The target is a DUF4936 family protein from Aquabacterium.

Target sequence: MRSLYVYYKVEPAQADALREAVYRWHQGLRNDMPGLVAALHQRADTAVPGPLTWMETYHFNGHPSAQAWAAFEQLLEAQAAGLPPGILGPRHVERFDRLHAARNHD

Starting antibody Fv, with heavy (HC) and light (LC) chains each numbered sequentially: VH: QVQLVQSGAEVKKPGASVKVSCKASGYTYRFYLIEWVRQAPRQGLEWMGEIFHRIGVTRLNQKFKDRVTMTRDTSTSTVYMELSSLRSEDTAVYYCARQDILSTMEYWGQGTLVTVSS VL: DIVMTQTPLSLSVTPGQPASISCRSSQSLDDTDGVSYLYWYLHKPGQPPQLLIYEGSNRASGVPDRFSGSGSGTDFTLKISRVEAEDVGVYYCMQDYSLPITFGGGTKVEIK

Predicted structure:
């Protein structure tokens, strides 16, 4: 199972509008794709004052092929360009393949 | 119900081009790739390439990359495959197939016969 | 490119008897979760290809339970427990582990 992690810094003054935009964006993605699990996180122990650090997380209940993952990442980048201002610097992308899970398979 | 409808059969001369359409309908999810697969007479199936409908990005089999163009019209949910510099070896049935994020080519068009003859 | 090798090239089967088709890939088709990106199709004359088995062993929707897929890594098998007249056609294995997507050479199944 692959997971995608996308993280970046966020300007606090623009965070509320940006968070709402990401929420609406993720709802649209879920409606477009069976099994998508998408969430937005904020780093819990950010020093104040200072930029926030946010992380988008993505995985699927299922196994997208390598080309399907590549197409999904291209979609994310294309649609992220339409987000309102607030992201500081680049969006960093990390890909992890699960080695094992403690829960569940029959 | 997901349905893929292709344009009708074509007869072409060597050196010409052909453009086959594939219209998708009846789907619940909007994230999908359209694959193009052909079968020449008495031969197996051959993958030609794919197009990501939403943003128009393509990935082509290197065998065809200089002769194949894939495009889409998002307003009609239609993709197009154009094969140029046709040769007699390009006589085949051309299929489009839909790949969703968690599946493979499950839904196929009816096929389009392209005949290349002098 | 991943080469997919099918055997046999053809089968002539008495109705009601089993059939078995082998597919070998030139490299492993498994991901780190052990999921095999190996698929089986039936292509009947005048119809588009029909997906039978996905991810090595799962039957596609509406496919009879007389069809079963097995194997992993580089070696895969499609079995038909009792061949019926409607099963006539050419069977292909396919991989979508990496591009280009490639098919096996096909196995023609006939009723004798």
């Amino acid at each position: 199972m692959r997971s995608l992690y996308v993280y970046y810094k966020v300007e606090p003054a623009q965070a509320d509008a940006l968070r709402e935009a990401v929420y609406r964006w993720h709802q649209g993605l879920r409606n477009d794709m069976p099994g998508l699990v998408a969430a937005l996180h904020q780093r819990a122990d950010t020093a104040v004052p200072g930029p926030l650090t946010w992380m988008e997380t993505y995985h699927f209940n299922g196994h997208p092929s390598a080309q399907a993952w590549a197409a999904f990442e291209q979609l994310l980048e294309a649609q992220a360009a339409g987000l309102p201002p607030g992201i500081l610097g680049p969006r960093h992308v990390e890909r992890f393949d699960r080695l094992h899970a403690a829960r569940n398979h029959d | 119900q997901v349905q893929l409808v292709q344009s009708g059969a074509e007869v072409k001369k060597p050196g010409a081009s052909v453009k086959v359409s594939c219209k998708a309908s009846g789907y619940t999810y909007r994230f999908y790739l359209i694959e193009w697969v052909r079968q020449a007479p008495r031969q197996g199936l051959e993958w030609m390439g794919e197009i990501f409908h939403r943003i128009g990005v393509t990935r082509l089999n290197q065998k065809f990359k200089d002769r194949v163009t894939m495009t889409r019209d998002t307003s009609t949910s239609t993709v197009y495959m154009e094969l140029s510099s046709l040769r007699s070896e390009d006589t085949a049935v051309y299929y489009c197939a839909r790949q969703d994020i968690l599946s493979t080519m499950e839904y196929w068009g009816q096929g389009t016969l392209v005949t290349v003859s002098s | 490119d991943i080469v997919m090798t099918q055997t046999p090239l053809s089968l002539s089967v008495t109705p009601g008897q089993p059939a078995s088709i082998s597919c070998r890939s030139s490299q492993s088709l498994d991901d780190t979760d052990g999921v095999s990106y190996l698929y089986w199709y039936l292509h009947k004359p005048g119809q588009p290809p029909q997906l039978l088995i996905y991810e090595g062993s799962n039957r596609a929707s509406g496919v009879p339970d007389r069809f079963s897929g097995s194997g992993s890594g580089t070696d895969f098998t499609l079995k038909i427990s009792r061949v019926e007249a409607e099963d006539v056609g050419v069977y292909y294995c396919m991989q979508d582990y990496s591009l280009p997507i490639t098919f096996g050479g096909g196995t023609k199944v006939e009723i004798k």

All structures and outcomes here are computed rather than measured, and real binding may differ.

The first candidate is LC Tyr37His, in CDR-L1, where the tyrosine hydrogen-bonds to the backbone of target Pro64 and rests against Ser65. The swap is predicted to be tolerated, with no real gain, so the starting design remains the parent sequence. Histidine gives up those contacts and leans on target His63 instead, which may be a roughly even trade.

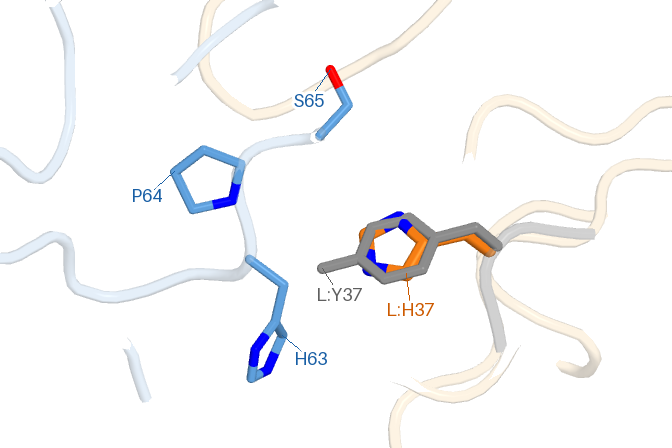
LC Tyr37His beside target His63, Pro64 and Ser65, with the old side chain gray, the new one orange and target residues blue. In every panel, a dashed line is a polar contact in that particular model; the text goes by what most predictions agree on, which may be fewer bonds.

HC Ile101Val alters a CDR-H3 residue that sits against a nonpolar patch of the target formed by Met33, Pro34, Phe60, Pro64 and Ala68. This candidate is predicted to bind more weakly and is set aside. Its placement on the target is too uncertain to read contacts from, but valine is a carbon shorter and probably fills the patch less well.

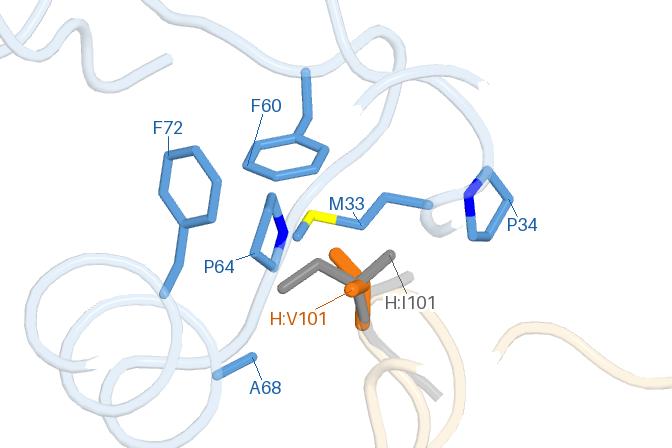
HC Ile101Val among target Met33, Pro34, Phe60, Pro64 and Ala68.

Next door, HC Leu102Asn replaces a leucine lying on target Pro34, Phe60, Gly62 and Pro64. The swap is predicted to weaken binding severely, and the parent sequence stands. No dependable model of the complex emerges. Asparagine is not far from leucine in size, so the likely trouble is a polar amide shedding water to face a largely greasy surface.

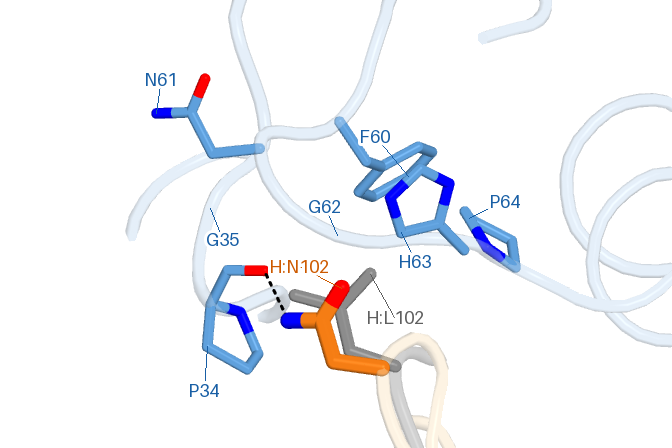
HC Leu102Asn with target Pro34 and the loop from Phe60 to Pro64.

HC Leu102Val + LC Tyr97Phe changes the same leucine along with a CDR-L3 tyrosine that only grazes target Ala66. The pair is computed to be strongly unfavorable, and neither swap is kept. The bound arrangement is again uncertain, and the two effects cannot be separated. Still, if the shorter valine fails to reach the patch, both results at HC 102 would fit a need for leucine's length as well as its nonpolar character.

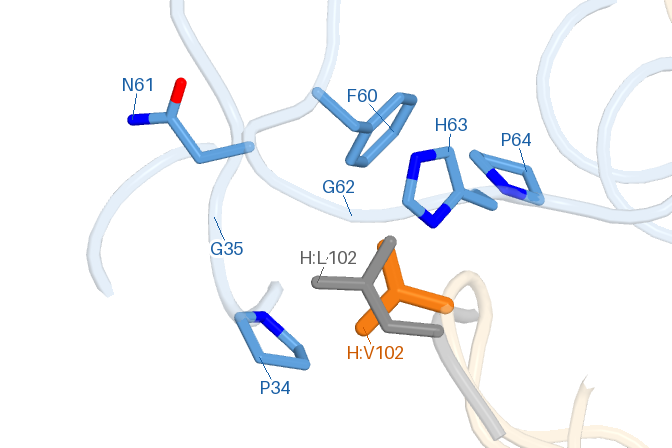
HC Leu102Val with target Pro34, Phe60, Gly62 and Pro64.

In CDR-H1, HC Phe31Met replaces a ring that contacts target Met33 and the helix residues Ala71, Phe72 and Leu75, while its main chain hydrogen-bonds to that of target Asp32. This is predicted to diminish binding, so phenylalanine stays. The methionine cannot be placed reliably. It is also hydrophobic, which suggests that the site prefers a broad, rigid ring to a flexible chain.

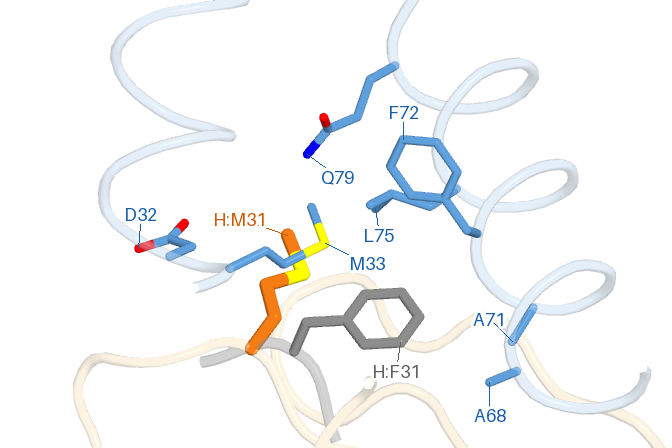
HC Phe31Met near target Asp32, Met33, Ala71, Phe72 and Leu75.

LC Tyr37Pro returns to the tyrosine that meets target Pro64 and Ser65. The candidate is predicted to bind much more weakly and is dropped. It yields no trustworthy bound structure. Since histidine is tolerated here, losing the tyrosine's hydrogen bond is an unlikely explanation. More plausibly, proline distorts the local backbone or cannot provide the surface that either aromatic ring offers.

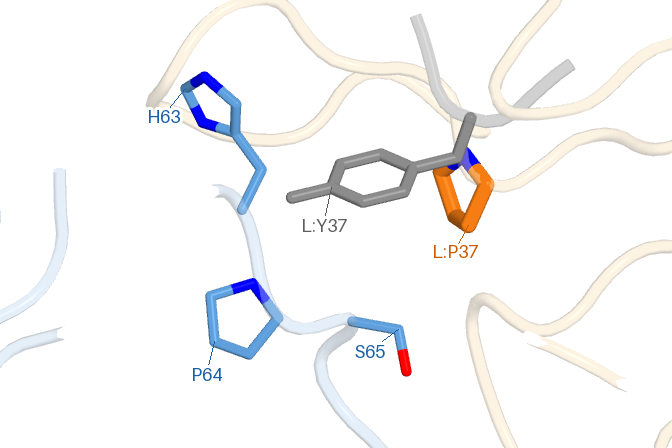
LC Tyr37Pro beside target His63, Pro64 and Ser65.

LC Thr32Glu puts a charge on a CDR-L1 position that only brushes target Met1, Asp97 and Arg98. It is predicted to be highly damaging, and threonine is retained. The new complex is poorly defined, and such light original contacts do not explain so large a loss. One possibility is repulsion, since the glutamate would sit between LC Asp31 and LC Asp33 and near target Asp97.

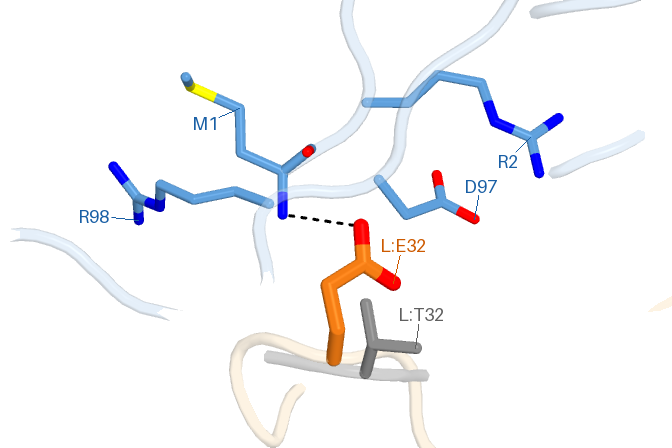
LC Thr32Glu near target Met1, Arg2, Asp97 and Arg98.

HC Phe52Leu, in CDR-H2, exchanges a ring resting on target Ala71 and Leu75 for a smaller, branched side chain. This candidate is predicted to bind more tightly and becomes the parent sequence. Leucine keeps only the Ala71 contact, but HC Phe31 now presses against target Asp32, and HC Arg59 gains a hydrogen bond to target Gln67. Less bulk against the helix may let the neighboring residues settle more comfortably.

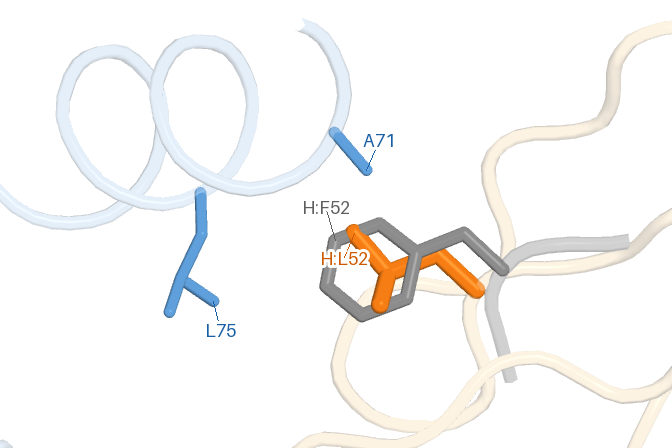
HC Phe52Leu facing target Ala71 and Leu75.

HC Arg30Val alters a CDR-H1 residue that engages target Asp32 through a salt bridge, packing and a hydrogen bond between their backbones. The swap is predicted to weaken binding and is not carried forward. Valine still touches Asp32 but makes neither polar interaction, and the contacts just gained by HC Phe31 and HC Arg59 disappear. The cost could come from the missing charge, from a beta-branched residue shifting the backbone, or both.

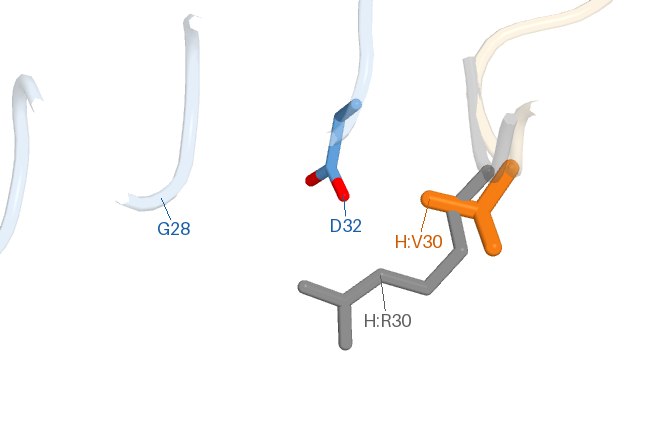
HC Arg30Val with target Gly28 and Asp32.

In HC Arg54Asn + LC Tyr97Gly, the CDR-H2 arginine being replaced forms a salt bridge with target Asp32 and lies against Leu75, while the tyrosine skims target Ala66 and Gln67. Predicted binding is essentially unchanged, and the parent sequence stays. Asparagine keeps the Leu75 contact without the salt bridge, and glycine just reaches Ala66. HC Arg59 and LC Asp96 lose hydrogen bonds to target Gln67, with the former gaining contact with target Ala70. Unless the swaps offset each other, this salt bridge and this ring both seem dispensable.

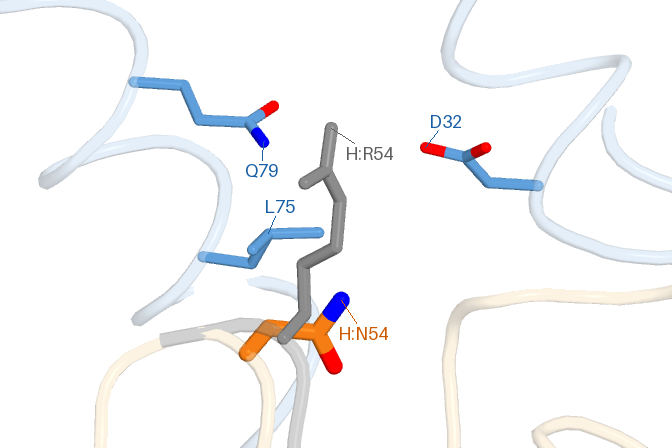
HC Arg54Asn near target Asp32, Leu75 and Gln79.

LC Asp96Gly removes a CDR-L3 side chain that touches and hydrogen-bonds to target Gln67, at a position whose backbone bonds to target Ser65. The swap is computed to be neutral and is not adopted. Glycine makes only glancing contact with target Ser65 through Gln67, and HC Arg59 again trades its Gln67 bond for contact with Ala70. Meanwhile HC Gln99 bonds to Ser65 and meets Gln67, which may make up the difference.

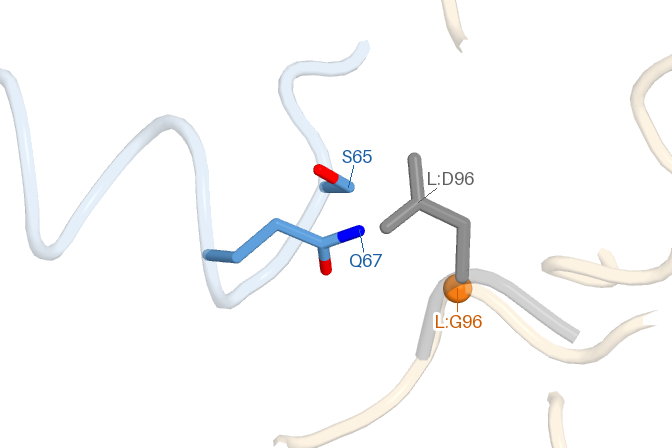
LC Asp96Gly beside target Ser65 and Gln67.

HC Thr58Ala + LC Asp96Ala changes that same aspartate together with a CDR-H2 threonine that has no lasting contact with the target. Together they are predicted to strengthen binding, and both enter the parent sequence. HC Ala58 stays clear of the target, while LC Ala96 forms a backbone-to-backbone hydrogen bond with target Ala66. HC Leu33 and HC Glu50 close around target Gln67, HC Arg59 gives up its bond there and touches Ala70, and LC Tyr37 loses its packing against target Pro64. Given the glycine result, simply removing the acid is probably not enough. Alanine may hold the loop better at the start of the target helix, though an indirect contribution from HC Ala58 cannot be excluded.

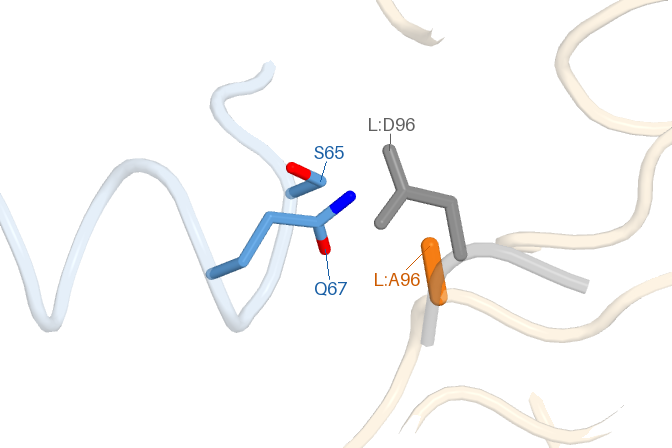
LC Asp96Ala beside target Ser65 and Gln67.

HC Tyr29Gly takes away a CDR-H1 ring that covers target Asp32, Met33 and Pro34. The change is computed to be unfavorable, so tyrosine remains. Glycine hardly reaches Asp32, HC Arg30 loses its backbone bond and packing there, and HC Arg54 leaves target Leu75. A new hydrogen bond from LC Asp31 to target His63 apparently does not compensate. The ring likely both supplies contact surface and braces its neighbors.

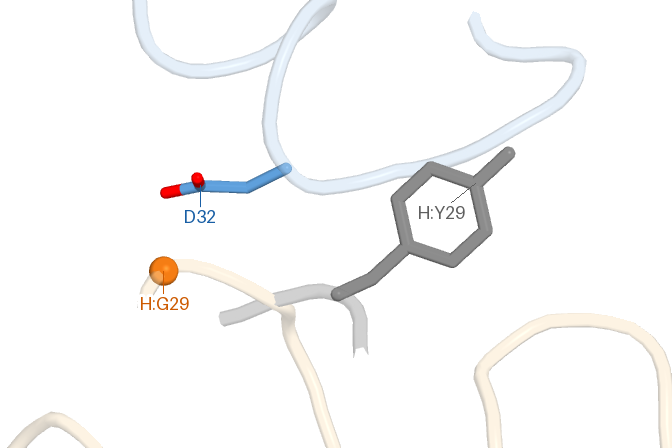
HC Tyr29Gly near target Asp32, with the old binder laid onto the new pose.

HC Phe31Leu + LC Thr32Tyr revisits two positions. The phenylalanine spans target Asp32, Met33, Ala71, Phe72 and Leu75, and the threonine by now contacts target Asp97 and Leu99 and hydrogen-bonds to the backbone of Arg98. The combination is predicted to diminish binding sharply and is discarded. Leucine holds only Met33 and Leu75, losing the backbone bond to Asp32, while tyrosine keeps the threonine's packing but not its hydrogen bond. HC Tyr29 also comes away from target Asp32 through Pro34. Either swap could be responsible, although the loosening of CDR-H1 agrees with the methionine result in suggesting that HC 31 needs its ring.

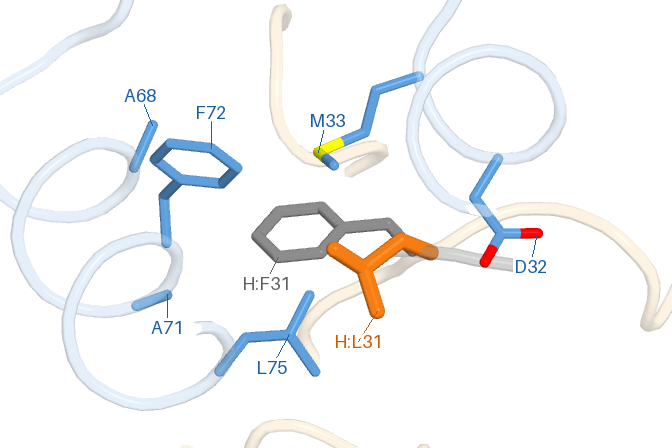
HC Phe31Leu among target Asp32, Met33, Ala71, Phe72 and Leu75.

LC Pro100Arg replaces a CDR-L3 proline that makes no consistent contact with the target. The swap is predicted to boost binding and joins the parent sequence. The arginine itself only grazes target Gln67, but the backbone of LC Ser98 now hydrogen-bonds to that residue, and LC Leu99 settles on target Ala66. HC Gln99 lets go of Gln67, and HC Arg59 of target Ala70. With no new salt bridge to the target, the benefit probably comes from freeing the loop of proline's constraint.

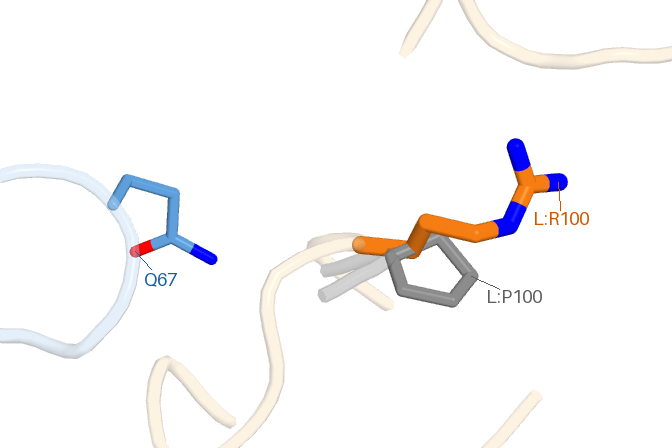
LC Pro100Arg near target Gln67.

The best design overall carries HC Phe52Leu + HC Thr58Ala + LC Asp96Ala + LC Pro100Arg. It is predicted to bind far more tightly than the starting antibody, and its interface is modelled with confidence.

Final sequence: VH: QVQLVQSGAEVKKPGASVKVSCKASGYTYRFYLIEWVRQAPRQGLEWMGEILHRIGVARLNQKFKDRVTMTRDTSTSTVYMELSSLRSEDTAVYYCARQDILSTMEYWGQGTLVTVSS VL: DIVMTQTPLSLSVTPGQPASISCRSSQSLDDTDGVSYLYWYLHKPGQPPQLLIYEGSNRASGVPDRFSGSGSGTDFTLKISRVEAEDVGVYYCMQAYSLRITFGGGTKVEIK

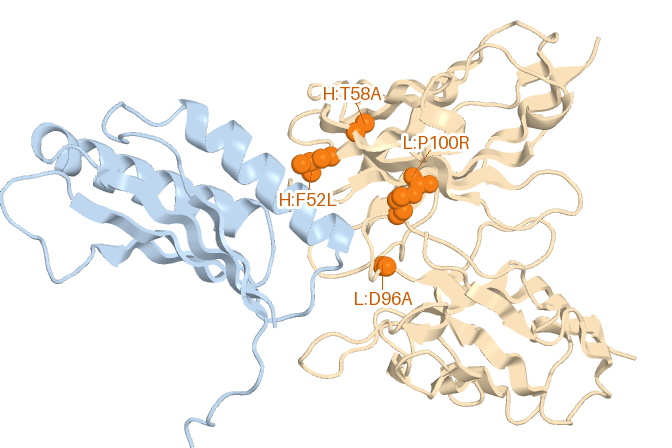
The whole final complex, with the target pale blue, the binder pale orange and side chains that differ from the start as orange spheres.

Against this target, the predictions favor a hydrophobic center supplied by the heavy chain. HC Ile101 and HC Leu102 provide full-sized aliphatic side chains for the patch around target Pro34, Phe60 and Pro64. HC Tyr29 lays a ring over target Asp32 through Pro34, and HC Phe31 reaches from there to the helix bearing Ala71 and Leu75. Between them, arginine is preferred to valine at HC 30, with its backbone bonded to Asp32. On the light chain, threonine suits LC 32, and either tyrosine or histidine serves at LC 37.

The predicted gains seem to come from a better fit along the target helix: the smaller leucine at HC 52, alanine at LC 96 (tested only together with HC Ala58), and arginine in place of proline at LC 100, leaving the CDR-L3 backbone bonded to target Ala66 and Gln67. The predictions argue against shortening the CDR-H3 pair or adding polarity there, removing the CDR-H1 rings, and placing proline at LC 37 or glutamate at LC 32.